Q: The target is a bacterial flavin reductase family protein: MPEQQWSSFSSARPPFRFTDELTTSWMLVTSGKPDDLGTMTVSWGGSGFIWNHDVVFLVIRESRNTLSYLKKNPTFSLTLFDSSYHDKLYFCGRNSGRDTDKIAHCSFTPLFDGAEQTPYFDEARYALICRQLFRTTIEKDGFLDLAPQDLWEKWYNTGIHTGDKHQLIIASIEKVLSKGDPANG

The starting minibinder is: MKYTMRDYSIAYQYFHQFEGLIEDEKALERADELLRKAIANNSSEAFAEFMELFEEEMEKALFDLLR

Here is the predicted structure of the unmutated complex.
Amino acid sequence: MPEQQWSSFSSARPPFRFTDELTTSWMLVTSGKPDDLGTMTVSWGGSGFIWNHDVVFLVIRESRNTLSYLKKNPTFSLTLFDSSYHDKLYFCGRNSGRDTDKIAHCSFTPLFDGAEQTPYFDEARYALICRQLFRTTIEKDGFLDLAPQDLWEKWYNTGIHTGDKHQLIIASIEKVLSKGDPANG
Amino acid sequence: MKYTMRDYSIAYQYFHQFEGLIEDEKALERADELLRKAIANNSSEAFAEFMELFEEEMEKALFDLLR
């Protein structure tokens, strides 16, 4: 049982620079229900303000098992961990939940928030509880004709992931949970 | 050598994208181990070794995927 308490931060804007932490510390995106969860490591994305919502955006490849959970569940969490968890985040990025029980392998303890029972992990420092607002496929024809651009070719038309497109997900941040007592810090 | 976690994250995405082109299973396992160590330990030495190995394997492949 965790000894530290989770509390709700008073703002939908977490007390860290989202893109900085995403690209260096990484995060886990986790979706599902208590009996069936999917999780994976993410390092691409950002935060913003659109449709009068504080949002995050993420890109998830169509081949990733976790996308099937995101398609079935309206909410997900983004969990930020201390740097000592990088080995486990490496594992979760490199392996499919289709083939390996990542949660058991990493000894993560699932917790569930709110009416949707949004899964997150007790070992995280922060958890963003997010609700999906919009999802679209990143398609070739969305890339502007700005030669010598090579983003489509590099990421979607070379290597073994040719044709393995990203889904772009924009989600509202409904709640920011932090571990520890914010009043003491 | 002055590599950072940002450098490791960039390399991770290239490795994840193109690792399937590495035909030598021992080289693949070694590249994975080196990058994992670089990331887990913030090790520029492990990362430099990863970059050398990964570039060599990409040159063996039919496609030049790192340029």

A: All structures and binding effects here are computed predictions, not measurements.

Q: Binder Gln13 hydrogen-bonds to target Ser43 and touches Trp44 and Trp155; binder Tyr14 contacts target Lys154 and Trp155. True or false: Gln13 to Lys with Tyr14 to Trp favors binding.

A: False; predicted binding is far worse than for the starting design, our reference until a mutant improves on it. No reliable binding position emerges, so neither replacement can be singled out.

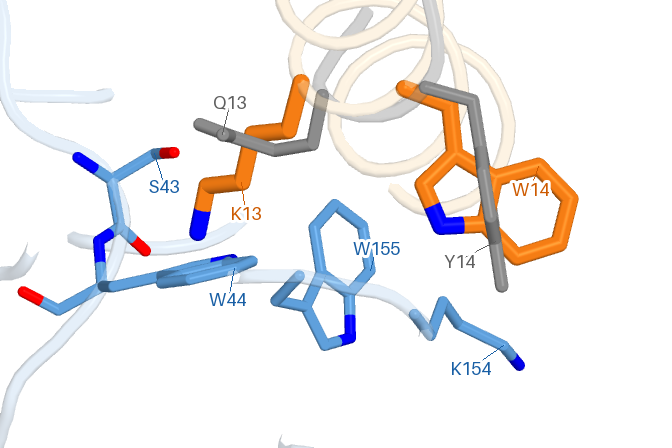
Gln13 to Lys and Tyr14 to Trp overlaid on the reference, with old side chains gray, new ones orange, and target Ser43, Trp44, Lys154 and Trp155 blue. In every panel, a dashed line is a polar contact in that particular model; the text follows the consensus of the predictions, so the two can differ.

Q: Binder Phe18 rests against target Thr158 and Gly159. Would Phe18 to Thr with Gln13 to Met destabilise the complex?

A: Yes, likely severely. The binder's placement becomes uncertain. Methionine lacks glutamine's hydrogen-bonding amide, and threonine may cover too little of the target loop.

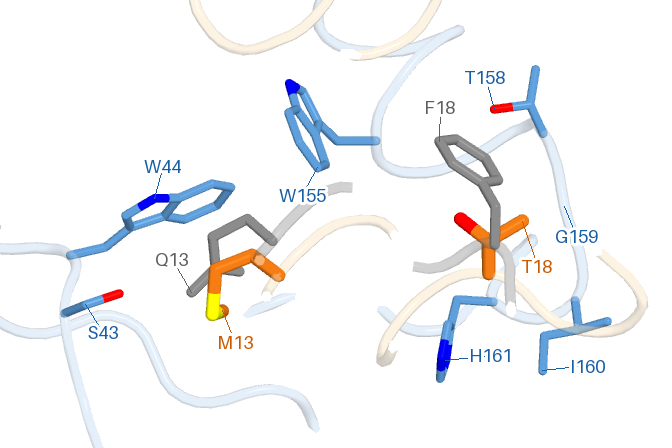
Gln13 to Met and Phe18 to Thr, overlaid near target Ser43 and Thr158.

Q: Should Tyr14 to Trp with Phe18 to Ser increase affinity?

A: No; a large decrease is expected, with no dependable structure. Tryptophan may crowd target Lys154, or serine may sacrifice packing.

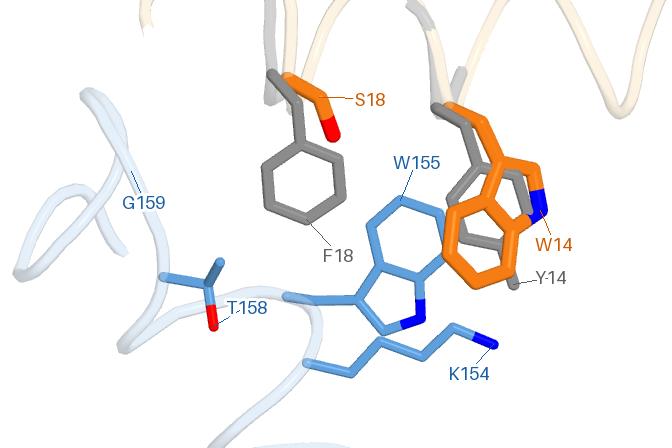
Tyr14 to Trp and Phe18 to Ser, with target Lys154 and Thr158.

Q: Binder Ser9 hydrogen-bonds to target Trp26 and Thr23's backbone; binder Gly20 grazes target Ile160. Does Ser9 to Ala with Gly20 to Ser make a weaker or stronger partner?

A: Much weaker, it is predicted. The contacts are unresolved, but losing Ser9's hydroxyl is one plausible cause.

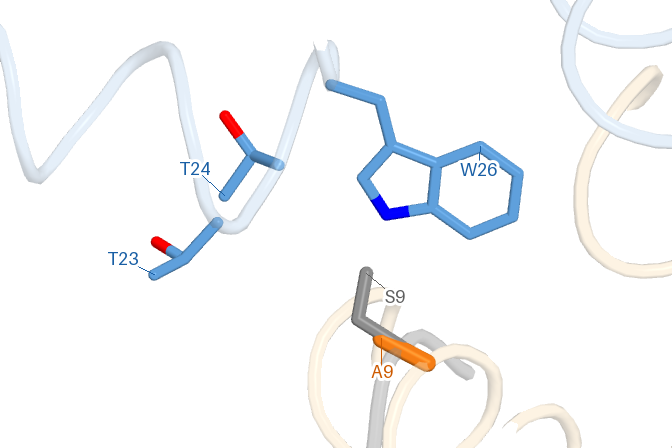
Ser9 to Ala, overlaid near target Thr23 and Trp26.

Q: Binder Tyr12 lies against target Trp26, Tyr90, Gly93 and Arg94, hydrogen-bonding to Gly93's backbone. Binder Arg36 salt-bridges to target Asp87. True or false: Tyr12 to Phe with Arg36 to His favors binding.

A: True, by prediction, and this mutant becomes the reference. Phe12 keeps the packing, suggesting the hydroxyl is dispensable, while His36 hydrogen-bonds to Asp87's side chain and backbone. Either could explain the gain.

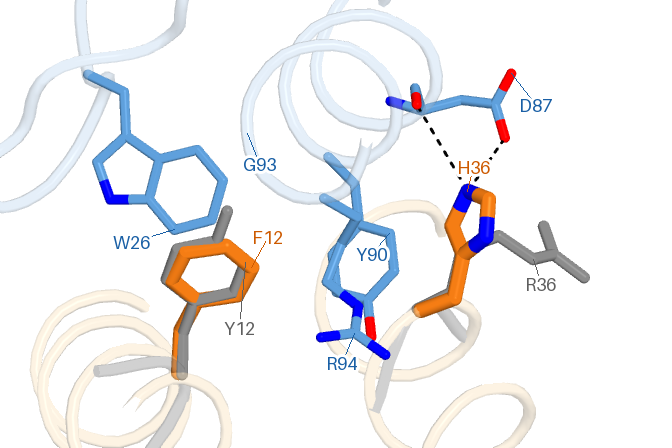
Tyr12 to Phe and Arg36 to His, with target Trp26, Asp87 and Tyr90.

Q: Binder Phe15 touches target Arg94; binder Asp32 salt-bridges to it and hydrogen-bonds to target Tyr90. Would Phe15 to Asp with Asp32 to Asn destabilise the complex?

A: Yes, a large loss is predicted, with no trustworthy arrangement. Acid at position 15 may not compensate for removing both a ring and Asp32's charge.

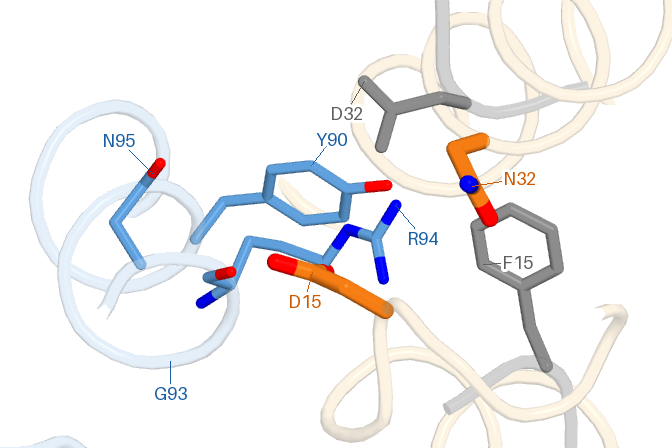
Phe15 to Asp and Asp32 to Asn, overlaid near target Tyr90 and Arg94.

Q: Binder Gln17 hydrogen-bonds to target Arg61 and the backbone of Lys154, Trp155 and Thr158. Should Gln17 to Tyr with Asp32 to Met increase affinity?

A: No; a steep drop is expected. The binder finds no convincing position, perhaps because two polar networks are disrupted together.

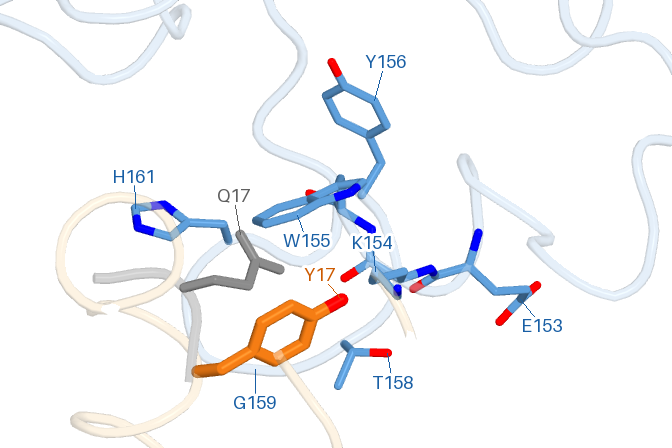
Gln17 to Tyr, overlaid near target Lys154, Trp155 and Thr158.

Q: Binder Phe12 and Leu35 both lean on target Tyr90. Does Phe12 to Lys with Leu35 to His make a weaker or stronger partner?

A: Far weaker, as modelled, and its placement is unclear. Polar side chains probably suit this aromatic surface poorly.

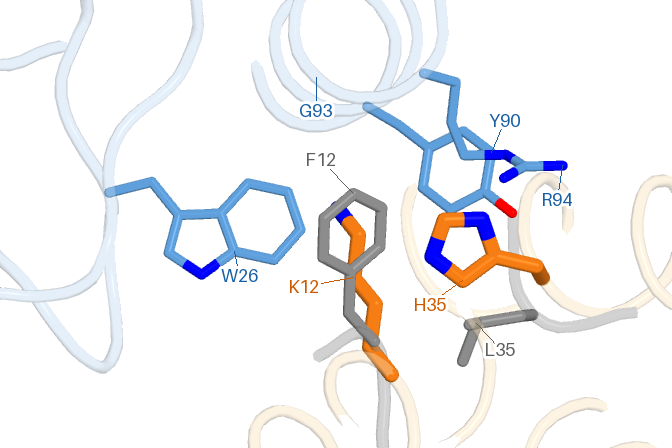
Phe12 to Lys and Leu35 to His, overlaid near target Trp26 and Tyr90.

Q: Binder Glu19 salt-bridges to target Arg94; binder Ile39 contacts target Trp26, His86 and Tyr90. True or false: Glu19 to Tyr with Ile39 to His favors binding.

A: False; predicted binding suffers greatly. Tyr19 touches target Ile160 but forms no salt bridge, and His39 retains only His86. Both losses may matter.

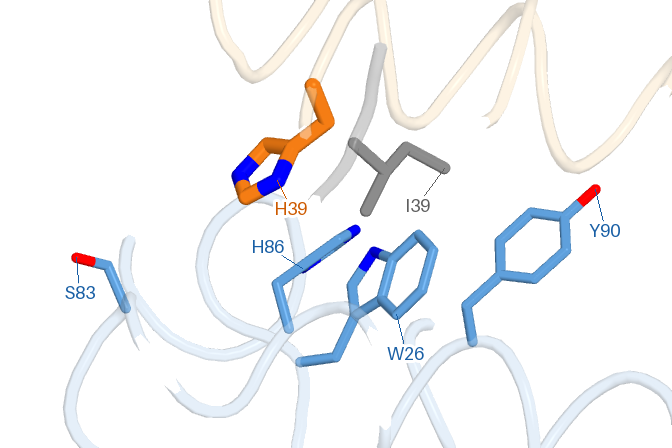
Ile39 to His, with target Trp26, His86 and Tyr90.

Q: Would Phe15 to Leu, beside target Arg94, together with Ile39 to Val destabilise the complex?

A: No, it is likely stabilised, and both replacements join the reference. The smaller hydrophobic residues keep their predecessors' partners, and binder Asp32 gains packing against target Tyr90. The fit may be better, though the contacts barely explain it.

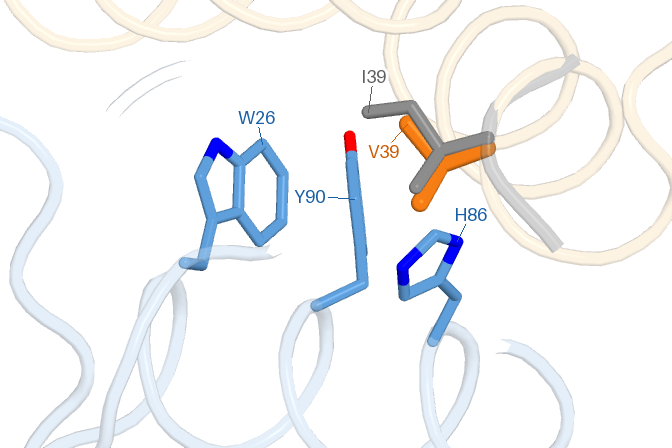
Ile39 to Val, with target Trp26, His86 and Tyr90.

Q: Binder His36 contacts target Asp87 and Tyr90, while Gln13 still reaches target Ser43. Should Gln13 to Asn with His36 to Arg increase affinity?

A: No; a decrease is expected. Asn13 keeps glutamine's partners, and Arg36 trades a hydrogen bond to Asp87's backbone for a salt bridge. Binder Met5 loses contact with target Trp26, suggesting a looser fit.

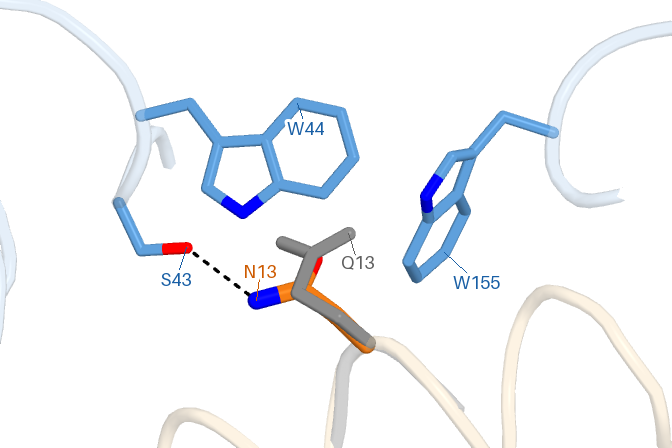
Gln13 to Asn, with target Ser43, Trp44 and Trp155.

Q: Binder His16's backbone hydrogen-bonds to target His161, and Phe12 spans target Trp26, Tyr90, Gly93 and Arg94. Does Phe12 to Leu with His16 to Tyr make a weaker or stronger partner?

A: Weaker, predictions suggest. Tyr16 adds hydrogen bonds to the backbone of Gly93 and Arg94, but Leu12 no longer reaches Gly93. A flat ring may fill that site better.

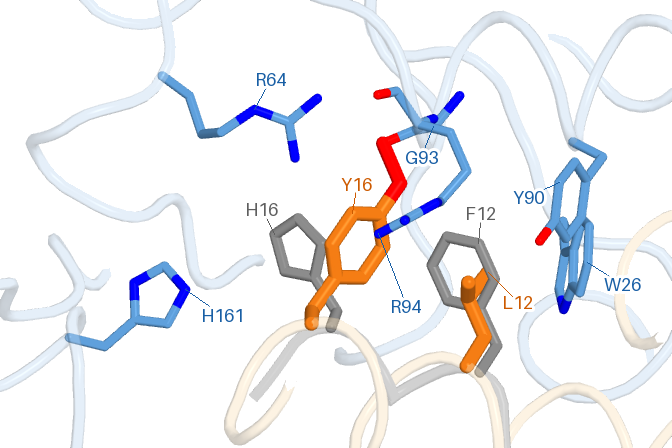
Phe12 to Leu and His16 to Tyr, with target Gly93, Arg94 and His161.

Q: Binder Phe18 now touches target Lys154 and Thr158; binder Glu19 meets target Arg94 and Ile160. True or false: Phe18 to Asp with Glu19 to Ala favors binding.

A: False; computed binding is far poorer, with no credible complex. Removing a ring and a salt bridge together probably costs too much.

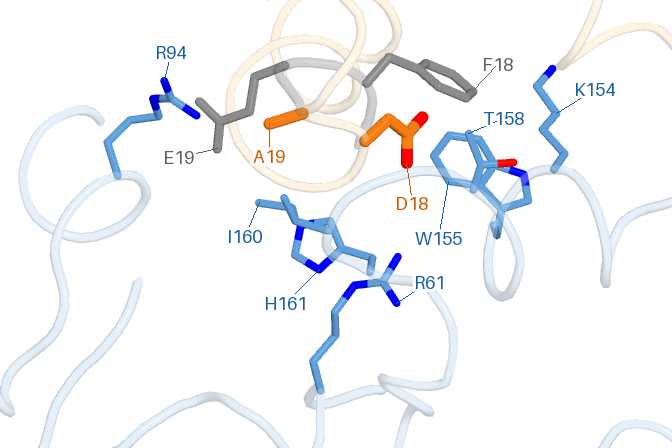
Phe18 to Asp and Glu19 to Ala, overlaid near target Arg94 and Thr158.

Q: Binder Gln17 and Asp32 still engage target Arg61 and Arg94, respectively. Would Gln17 to Lys with Asp32 to Glu destabilise the complex?

A: Yes, likely greatly. The geometry is uncertain, but lysine could repel Arg61, and glutamate may be too long.

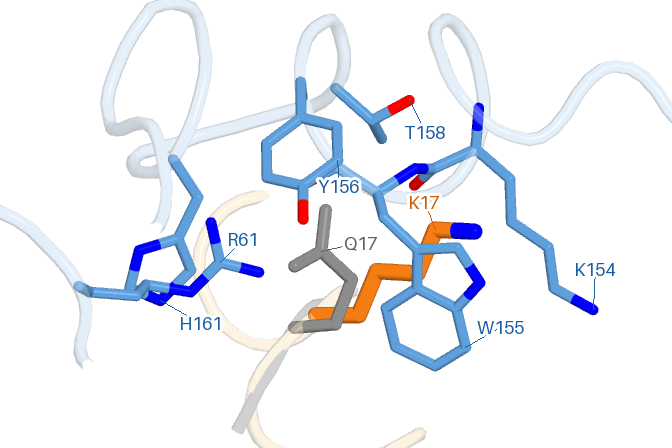
Gln17 to Lys, overlaid near target Arg61 and Trp155.

Q: Should Gln13 to Arg, beside target Trp44 and Trp155, with Phe18 to Met increase affinity?

A: No; a large decrease is expected, without a well-defined binding mode. Arginine may be too bulky there, and methionine may substitute poorly for a ring.

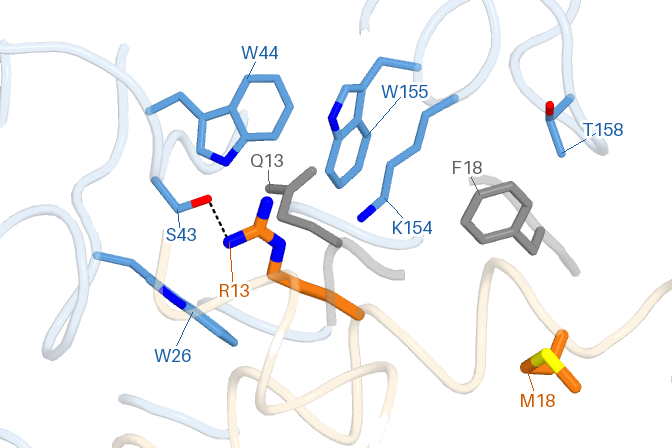
Gln13 to Arg and Phe18 to Met, with target Trp44, Trp155 and Thr158.

Q: Binder Glu19 pairs with target Arg94; binder Val39 touches target Trp26, His86 and Tyr90. Does Glu19 to Asp with Val39 to Ile make a weaker or stronger partner?

A: Much weaker, by prediction, and it cannot be placed reliably. Earlier references accommodate Ile39, so suspicion falls on aspartate's shorter reach, though that remains unproven.

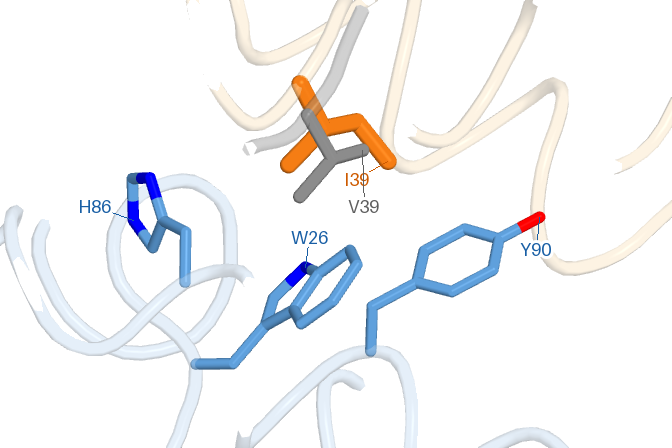
Val39 to Ile, with target Trp26, His86 and Tyr90.

Q: Binder His16 meets target His161 through its own backbone, and Phe18 rests on target Lys154 and Thr158. True or false: His16 to Asp with Phe18 to Tyr favors binding.

A: True, as predicted, making this the reference. Asp16 touches and hydrogen-bonds to His161; Tyr18 stays against Thr158 and hydrogen-bonds to Lys154's backbone. Either or both may anchor this target loop better.

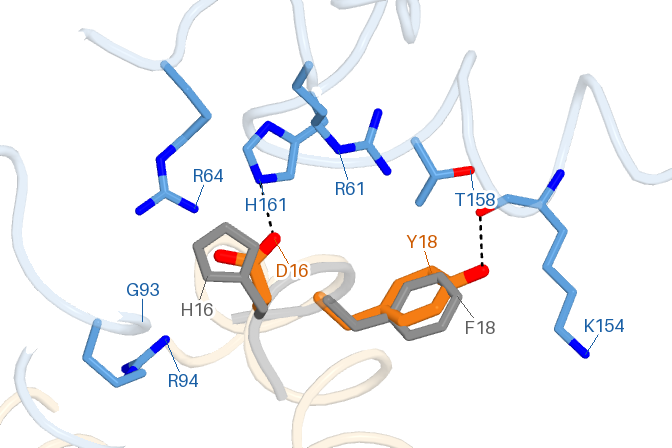
His16 to Asp and Phe18 to Tyr, with target Lys154, Thr158 and His161.

Q: Which design is best overall?

A: This last reference, carrying Phe12, Leu15, Asp16, Tyr18, His36 and Val39, has a confidently modelled interface and far better predicted binding than the start: MKYTMRDYSIAFQYLDQYEGLIEDEKALERADELLHKAVANNSSEAFAEFMELFEEEMEKALFDLLR

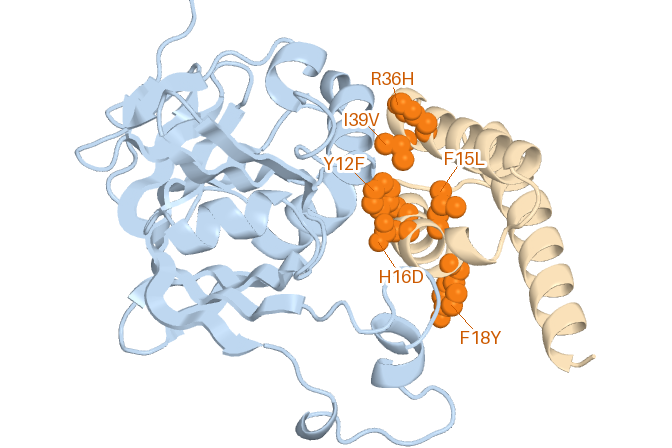
The final complex, with the target pale blue, the binder pale orange and changed side chains as orange spheres.

Q: What does this target want from a binder?

A: The predictions favor hydrophobic cover around target Trp26, His86 and Tyr90, supplied by binder Met5, Phe12, Leu35 and a compact Val39. Around target Arg94, they favor binder Leu15 and the acids Glu19 and Asp32.

They also favor specific hydrogen bonds from binder to target: Ser9 to Thr23 and Trp26, Gln13 to Ser43, Gln17 to Arg61 and the loop backbone, Tyr14 and Tyr18 to Lys154, Asp16 to His161, and His36 to Asp87.

They disfavor positive charge at binder positions 12, 13 and 17, histidine at 35 or 39, tryptophan at 14, nonaromatic residues at 12 or 18, and altering Glu19 or Asp32. Because every mutant pairs two replacements, each single-position preference remains an inference.